The surface this antibody Fv covers is mostly helical, with a short connecting loop, and it mixes histidines, charged groups and hydrophobic side chains. It belongs to an ECF-subfamily RNA polymerase sigma-70 factor from Nocardioides.

Target: MSPAVDESHVALVEALRQLPEAQRRALVLHHIADLSVHAVAAEVGVPEGTIKARLSRGRTALAVLLADPDDRPRGGLQEGASHA

Starting design: VH: QVQLQQSDAELVKPGASVKISCKASGYTFTDDDMHWAKQKPEQGLEWIGYIIPDLGLAKYNEKFKGKATLTADKSSSTAYMQLNSLTSEDSAVYFCKREDNRHWGQGTTLTVSS VL: DIQMTQSPASLSVSVGETVTITCRASENIRGFLAWYQQKQGKSPQLLVYAANKLADGVPSRFSGSGSGTQYSLKINSLQSEDFGSYYCQHDLTRPLTFGGGTRLEIK

The structures and binding effects here are all model predictions, and experiments might show something different. Numbering runs sequentially along each chain, and binder residues are marked VH or VL. Each step edits the working design, meaning the best one so far, and is compared with it.

The first step is D to S at position 91 of VL, where the aspartate hydrogen bonds to target H38 and, through its backbone, to target S36. Introduced into this binder, the edit is predicted to impair binding. Serine keeps the backbone bond but loses the one to H38, probably because it is too short to reach. The aspartate stays.

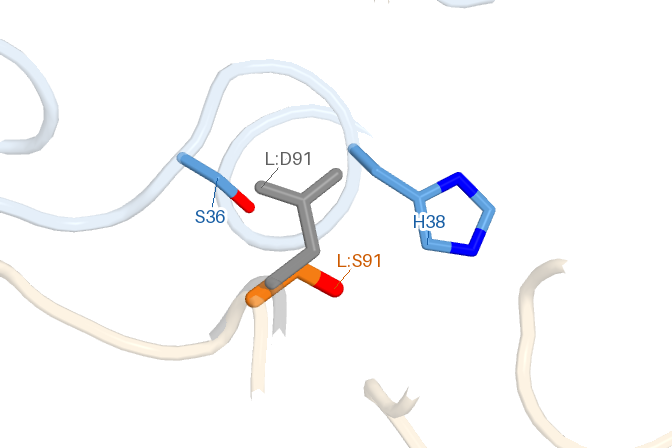
D to S at VL position 91 beside target S36 and H38, with the old side chain gray, the new one orange and target residues blue. The close-ups each come from a single predicted structure, whose polar contacts are dashed; some don't hold up in repeat predictions, and the text doesn't count them.

Next is N to D at position 101 of VH, a CDR-H3 residue with no consistent target contact. The result is a tighter predicted binder, and it becomes the working design. The aspartate itself only grazes target H38. Elsewhere, VH Y50 settles against target H31, VH D54 hydrogen bonds to target T60, and VL T93 trades its packing against target D34 and L35 for a hydrogen bond to the D34 backbone. Any benefit seems to be indirect.

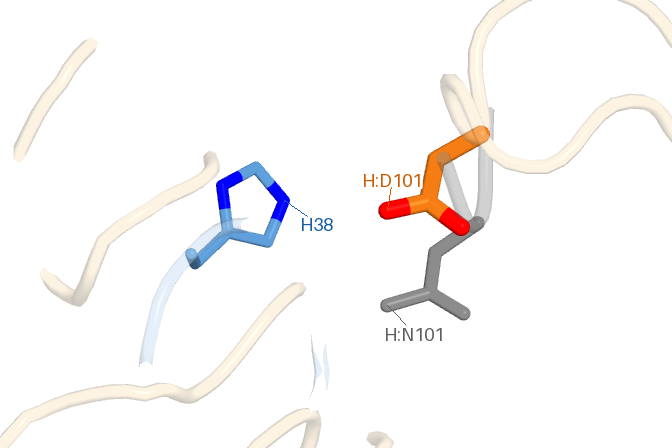
N to D at VH position 101, shown with target H38.

Now take I to A at position 52 of VH, where the isoleucine rests against target H31 and R59. This variant is predicted to associate less readily than the working design, so it is set aside. Alanine hardly reaches either residue, and the polar contacts around it reshuffle, with R59 switching its salt bridge from VH D33 to VH D54. In this setting, the new pairings apparently don't make up for the lost packing.

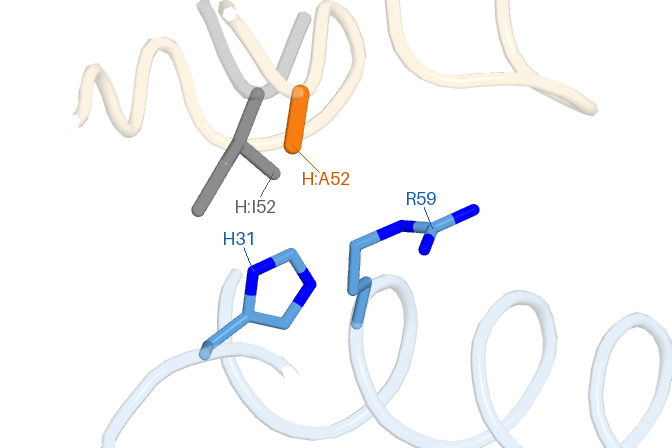
I to A at VH position 52, shown with target H31 and R59.

The following step is L to S at position 92 of VL, which makes a backbone-to-backbone hydrogen bond with target S36. For this variant we'd expect weaker binding, and the leucine is kept. The bond survives, so the contacts don't explain the drop. Leucine may help CDR-L3 hold its shape.

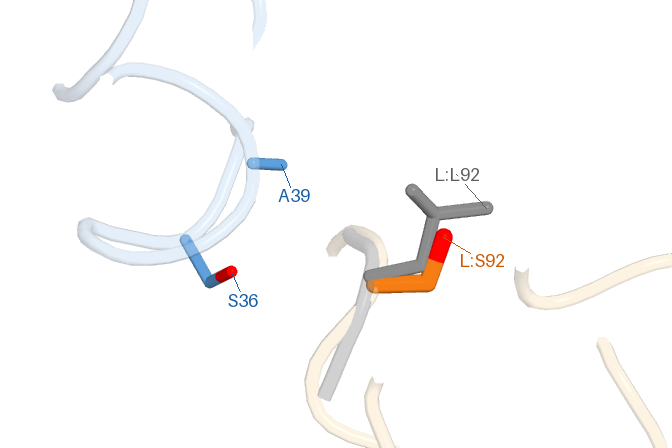
L to S at VL position 92, shown with target S36 and A39.

Then comes D to M at position 54 of VH. The aspartate lies against target R59 and hydrogen bonds to the side chain and backbone of target T60. Here's what the edit does: it raises predicted affinity, and it is carried forward. Methionine gives up the hydrogen bonds and lies across R59, T60 and target A63. An arginine stem, a threonine methyl and an alanine make a fairly greasy surface, which plausibly suits a flexible nonpolar side chain better than a carboxylate that is costly to desolvate.

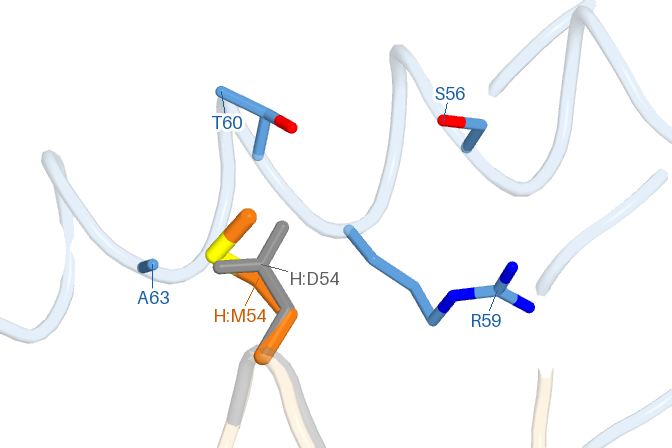
D to M at VH position 54, shown with target S56, R59, T60 and A63.

The next step combines I to A at position 52 of VH, L to F at position 57 of VH, and R to H at position 94 of VL. Beforehand, VH I52 leans on target H31 and R59, and VH L57 has no lasting contact. VL R94 hydrogen bonds to target H30 and meets target D34 through packing and a backbone bond.

Together the edits improve predicted binding, and all three enter the working design. VH F57 now lies against H31, while VH A52 only brushes H31 and R59. VL H94 keeps the D34 contacts without the H30 bond, and VL T93 regains its packing against target L35. The alanine was unfavorable alone in an earlier background, so perhaps the new ring makes up for it at H31, but this step can't assign credit to any one edit.

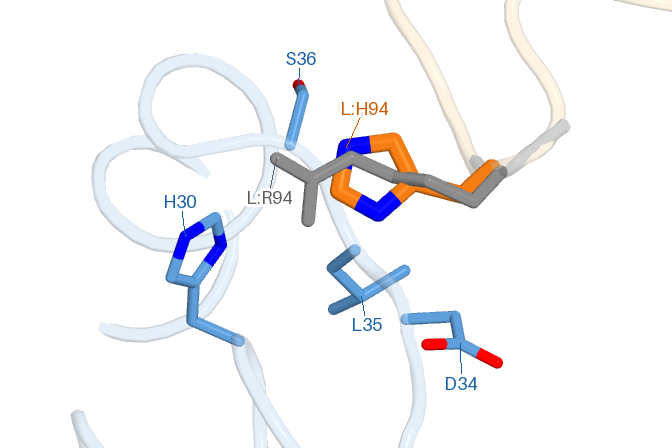
R to H at VL position 94, shown with target H30, D34, L35 and S36.

Over in CDR-H1, the edit is D to Y at position 31 of VH. The aspartate hydrogen bonds to target S56, and its backbone to target R59. The resulting binder is modelled as about as tight as the working design, which stays unchanged. Tyrosine keeps the backbone bond and rests against target K52 and S56, seemingly an even trade for the lost hydrogen bond.

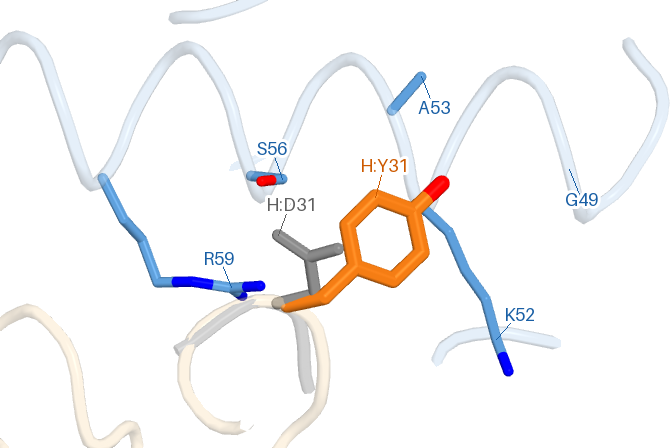
D to Y at VH position 31, shown with target K52, S56 and R59.

Three VH edits follow together: D to Q at position 33, F to Q at position 57, and D to W at position 100. VH D33 has a hydrogen bond to target H30 and a salt bridge to target R59, VH F57 covers target H31, and VH D100 just skims target K52.

The variant is predicted to associate less readily and is dropped. VH Q33 hydrogen bonds to H30, H31 and R59, and VH W100 spreads over target E48, G49 and K52. But the salt bridge is gone, VH Q57 makes no stable contact, and VH R98 ends up near the like-charged K52. Any of these could outweigh the added contacts.

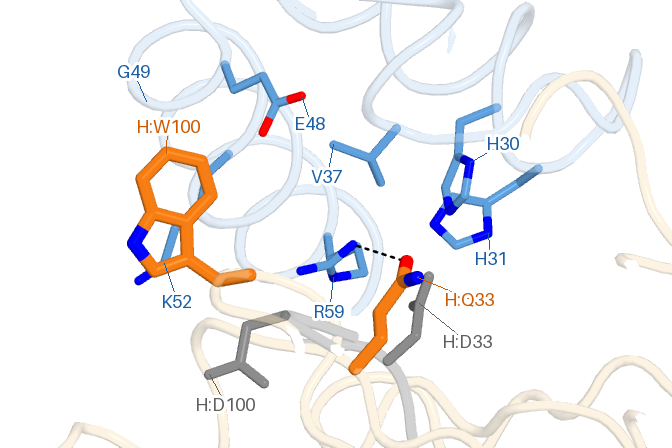
D to Q at VH position 33 and D to W at VH position 100, shown with target H30, H31, E48, G49, K52 and R59.

Next is L to T at position 55 of VH, where the leucine nestles against target R59, L62 and A63. Here we'd expect much weaker binding, so the leucine remains. Threonine reaches only R59. Being shorter and more polar, it probably leaves the hydrophobic patch at L62 and A63 poorly covered.

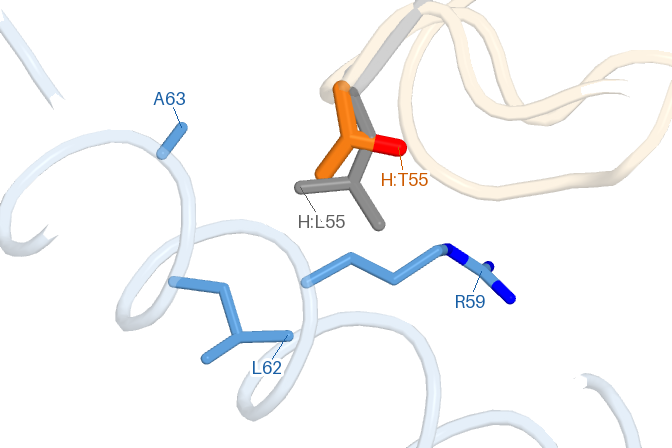
L to T at VH position 55, shown with target R59, L62 and A63.

Another combination is F to S at position 57 of VH, with D to S at position 91 and H to K at position 94 of VL. The old residues respectively touch target H31, target S36 and H38, and target D34. This set sharply lowers predicted affinity and is not kept. VL K94 adds a salt bridge to D34 and a hydrogen bond to the target H30 backbone, but VH S57 leaves H31 and VL S91 leaves H38. Those losses are the likely cost, and the lysine's own effect can't be separated out.

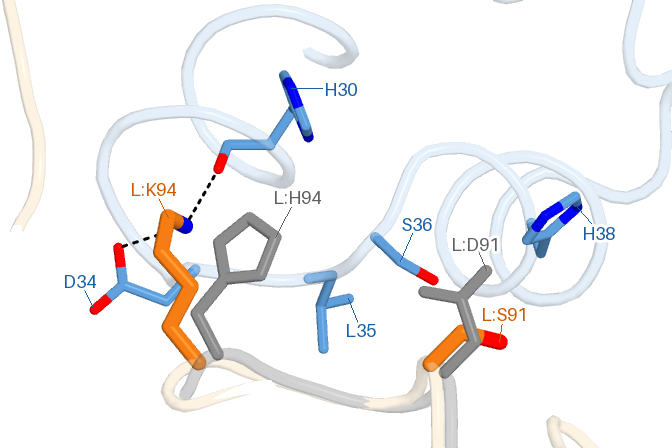
H to K at VL position 94 and D to S at VL position 91, shown with target H30, D34, S36 and H38.

Back in VH, the edits are T to Y at position 30, L to I at position 55, and D to K at position 100. VH T30 grazes target R59, VH L55 sits against target R59, L62 and A63, and VH D100 is at the fringe of target K52.

Introduced together, they severely impair predicted binding, and none is retained. VH Y30 finds no regular partner, VH I55 touches the same residues as leucine did, and VH K100 lies against K52. Repulsion between the lysines or a poorer fit of the beta-branched isoleucine could be responsible, though neither is isolated.

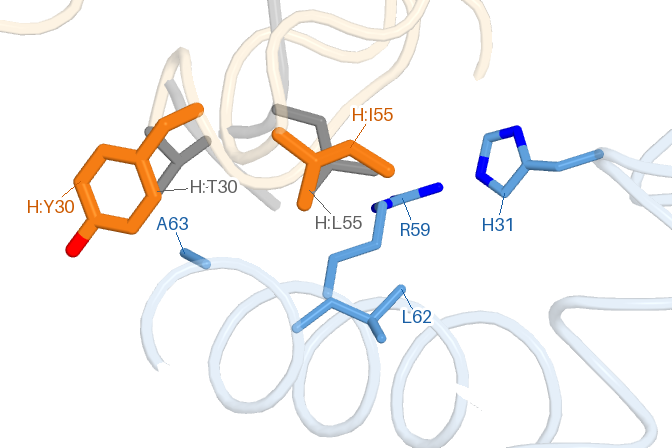
L to I at VH position 55 and T to Y at VH position 30, shown with target H31, R59, L62 and A63.

Now a single edit, F to R at position 57 of VH, replaces the ring that lies against target H31. The result is a looser predicted binder, so phenylalanine stays. Arginine holds no contact, just as leucine, glutamine and serine held none here. That suggests a flat aromatic face is what suits this histidine.

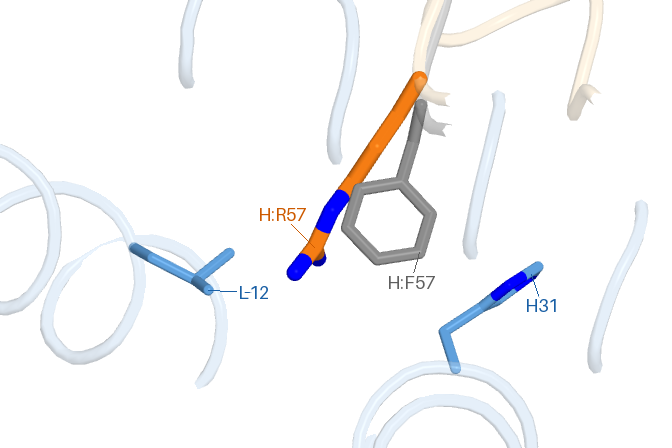
F to R at VH position 57, shown with target L12 and H31.

In CDR-L1, the step is F to L at position 32 of VL, whose ring covers target H38, A39 and A42. This variant is predicted to associate about as readily as the working design and doesn't replace it. Leucine loses A42 but still covers H38 and A39, and VL D91 gains a hydrogen bond to target S36. A smaller hydrophobic side chain seems to be enough.

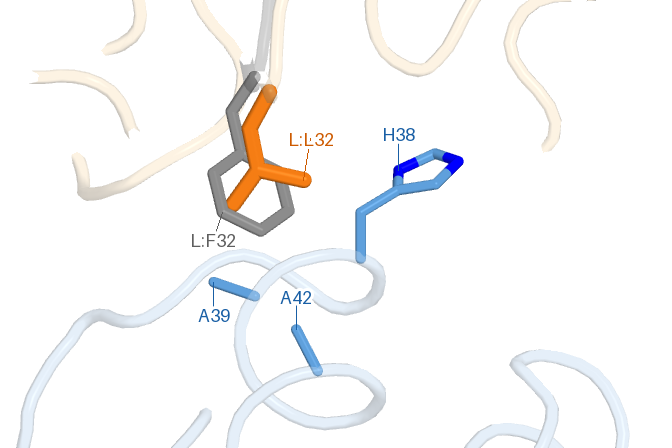
F to L at VL position 32, shown with target H38, A39 and A42.

Then D to N at position 101 of VH restores the starting residue where aspartate brushes target H38. We'd expect binding on par with the working design, which keeps its aspartate. Asparagine makes the same glancing contact. Whatever favored aspartate earlier apparently depends on the surrounding sequence, which has since changed.

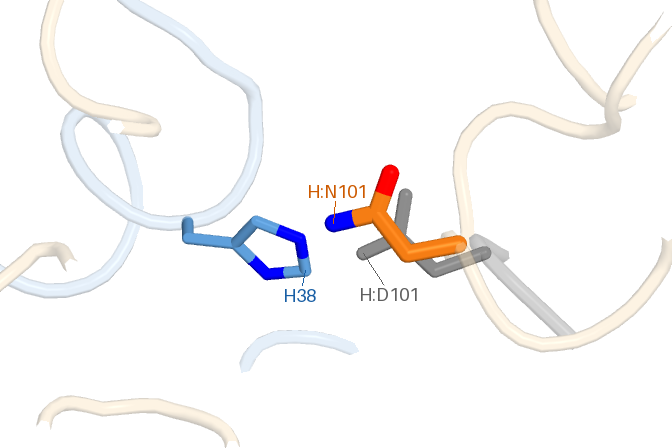
D to N at VH position 101, shown with target H38.

D to S at position 101 of VH alters that same light contact with target H38. The edit leaves predicted affinity essentially unchanged and isn't adopted. Serine has no persistent contact at all, which supports the view that this side chain does little directly at the interface.

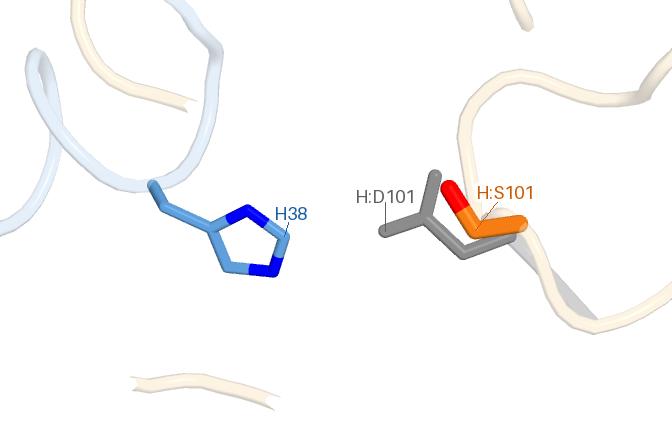
D to S at VH position 101, shown with target H38.

The next step joins K to Y at position 59 of VH with R to P at position 30 and D to K at position 91 of VL. VH K59 forms a salt bridge with target D34 and hydrogen bonds to the target H31 backbone. VL R30 skims target A42, and VL D91 bonds to target S36 and H38.

In this binder the combination greatly impairs predicted binding and is discarded. VH Y59 merely rests against D34, VL P30 is out of contact, and VL K91 keeps the S36 backbone bond but touches H38 without a hydrogen bond. Losing polar pairings on both chains probably matters, though the blame can't be divided.

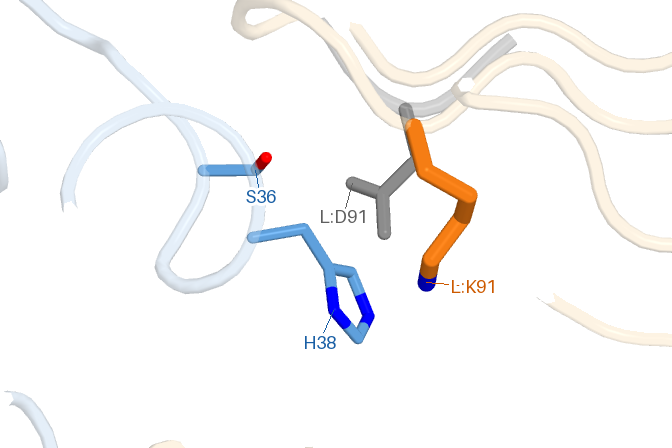
D to K at VL position 91, shown with target S36 and H38.

With D to E at position 32 of VH, the old aspartate has only marginal contact with target K52 and R59. The resulting binder is computed to be about as tight as the working design, so the aspartate stays. Glutamate just grazes R59. Keeping the charge at such a peripheral spot plausibly changes little.

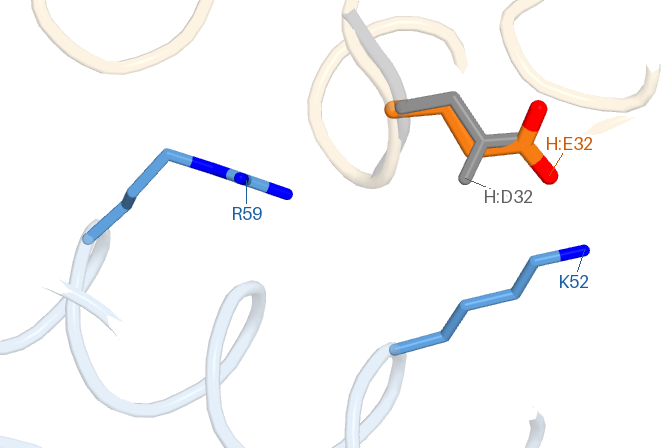
D to E at VH position 32, shown with target K52 and R59.

Now consider L to P at position 92 of VL, where the leucine's backbone hydrogen bonds to both the backbone and side chain of target S36. The variant is predicted to associate less readily and is not taken up. Proline keeps the backbone-to-backbone bond but loses the other. Since serine also did worse here with its contact intact, leucine may be supporting the loop's conformation.

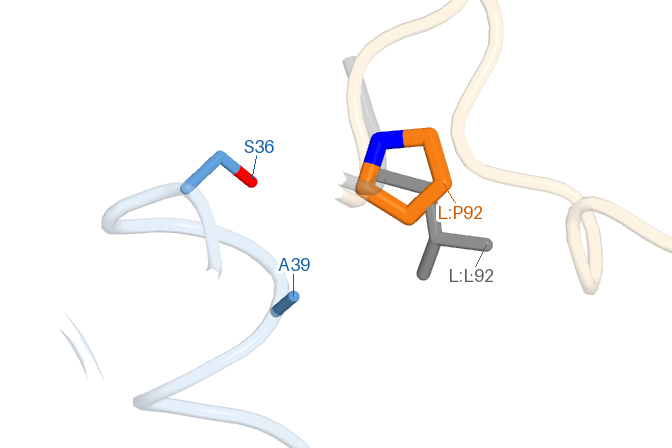
L to P at VL position 92, shown with target S36 and A39.

The best design overall is therefore the working design, with A52, M54, F57 and D101 in VH and H94 in VL. It is predicted to bind far better than the start, with a confidently modelled interface.

Final design: VH: QVQLQQSDAELVKPGASVKISCKASGYTFTDDDMHWAKQKPEQGLEWIGYIAPMLGFAKYNEKFKGKATLTADKSSSTAYMQLNSLTSEDSAVYFCKREDDRHWGQGTTLTVSS VL: DIQMTQSPASLSVSVGETVTITCRASENIRGFLAWYQQKQGKSPQLLVYAANKLADGVPSRFSGSGSGTQYSLKINSLQSEDFGSYYCQHDLTHPLTFGGGTRLEIK

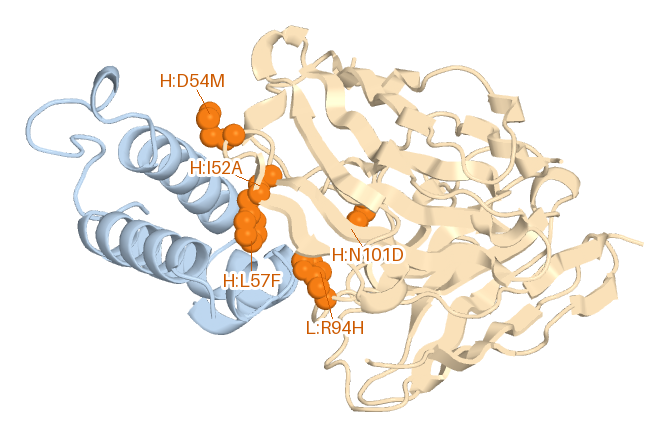
The whole final complex, with the target pale blue, the binder pale orange, and side chains that differ from the start as orange spheres.

For this target, the predictions favor nonpolar CDR-H2 side chains on the helical patch formed by target R59, T60, L62 and A63, with methionine at VH 54 and leucine at VH 55. They also favor an aromatic ring at VH 57, joining VH Y50 against target H31. Around that packing, the preferred designs keep VH D33 paired with target H30 and R59, VH K59 with target D34, and VL D91 with target H38, though only the last was tested alone. CDR-L3 follows target D34 to S36 largely through backbone hydrogen bonds, with leucine preferred at VL 92.

There appears to be more freedom at VH 31, 32 and 101, and VL 32 accepts either phenylalanine or leucine. The predictions argue against a small polar residue at VH 55, replacing the ring at VH 57, shrinking VH 52 with no other change, serine at VL 91, and serine or proline at VL 92. They also discourage giving up the established salt bridges for extra contacts elsewhere.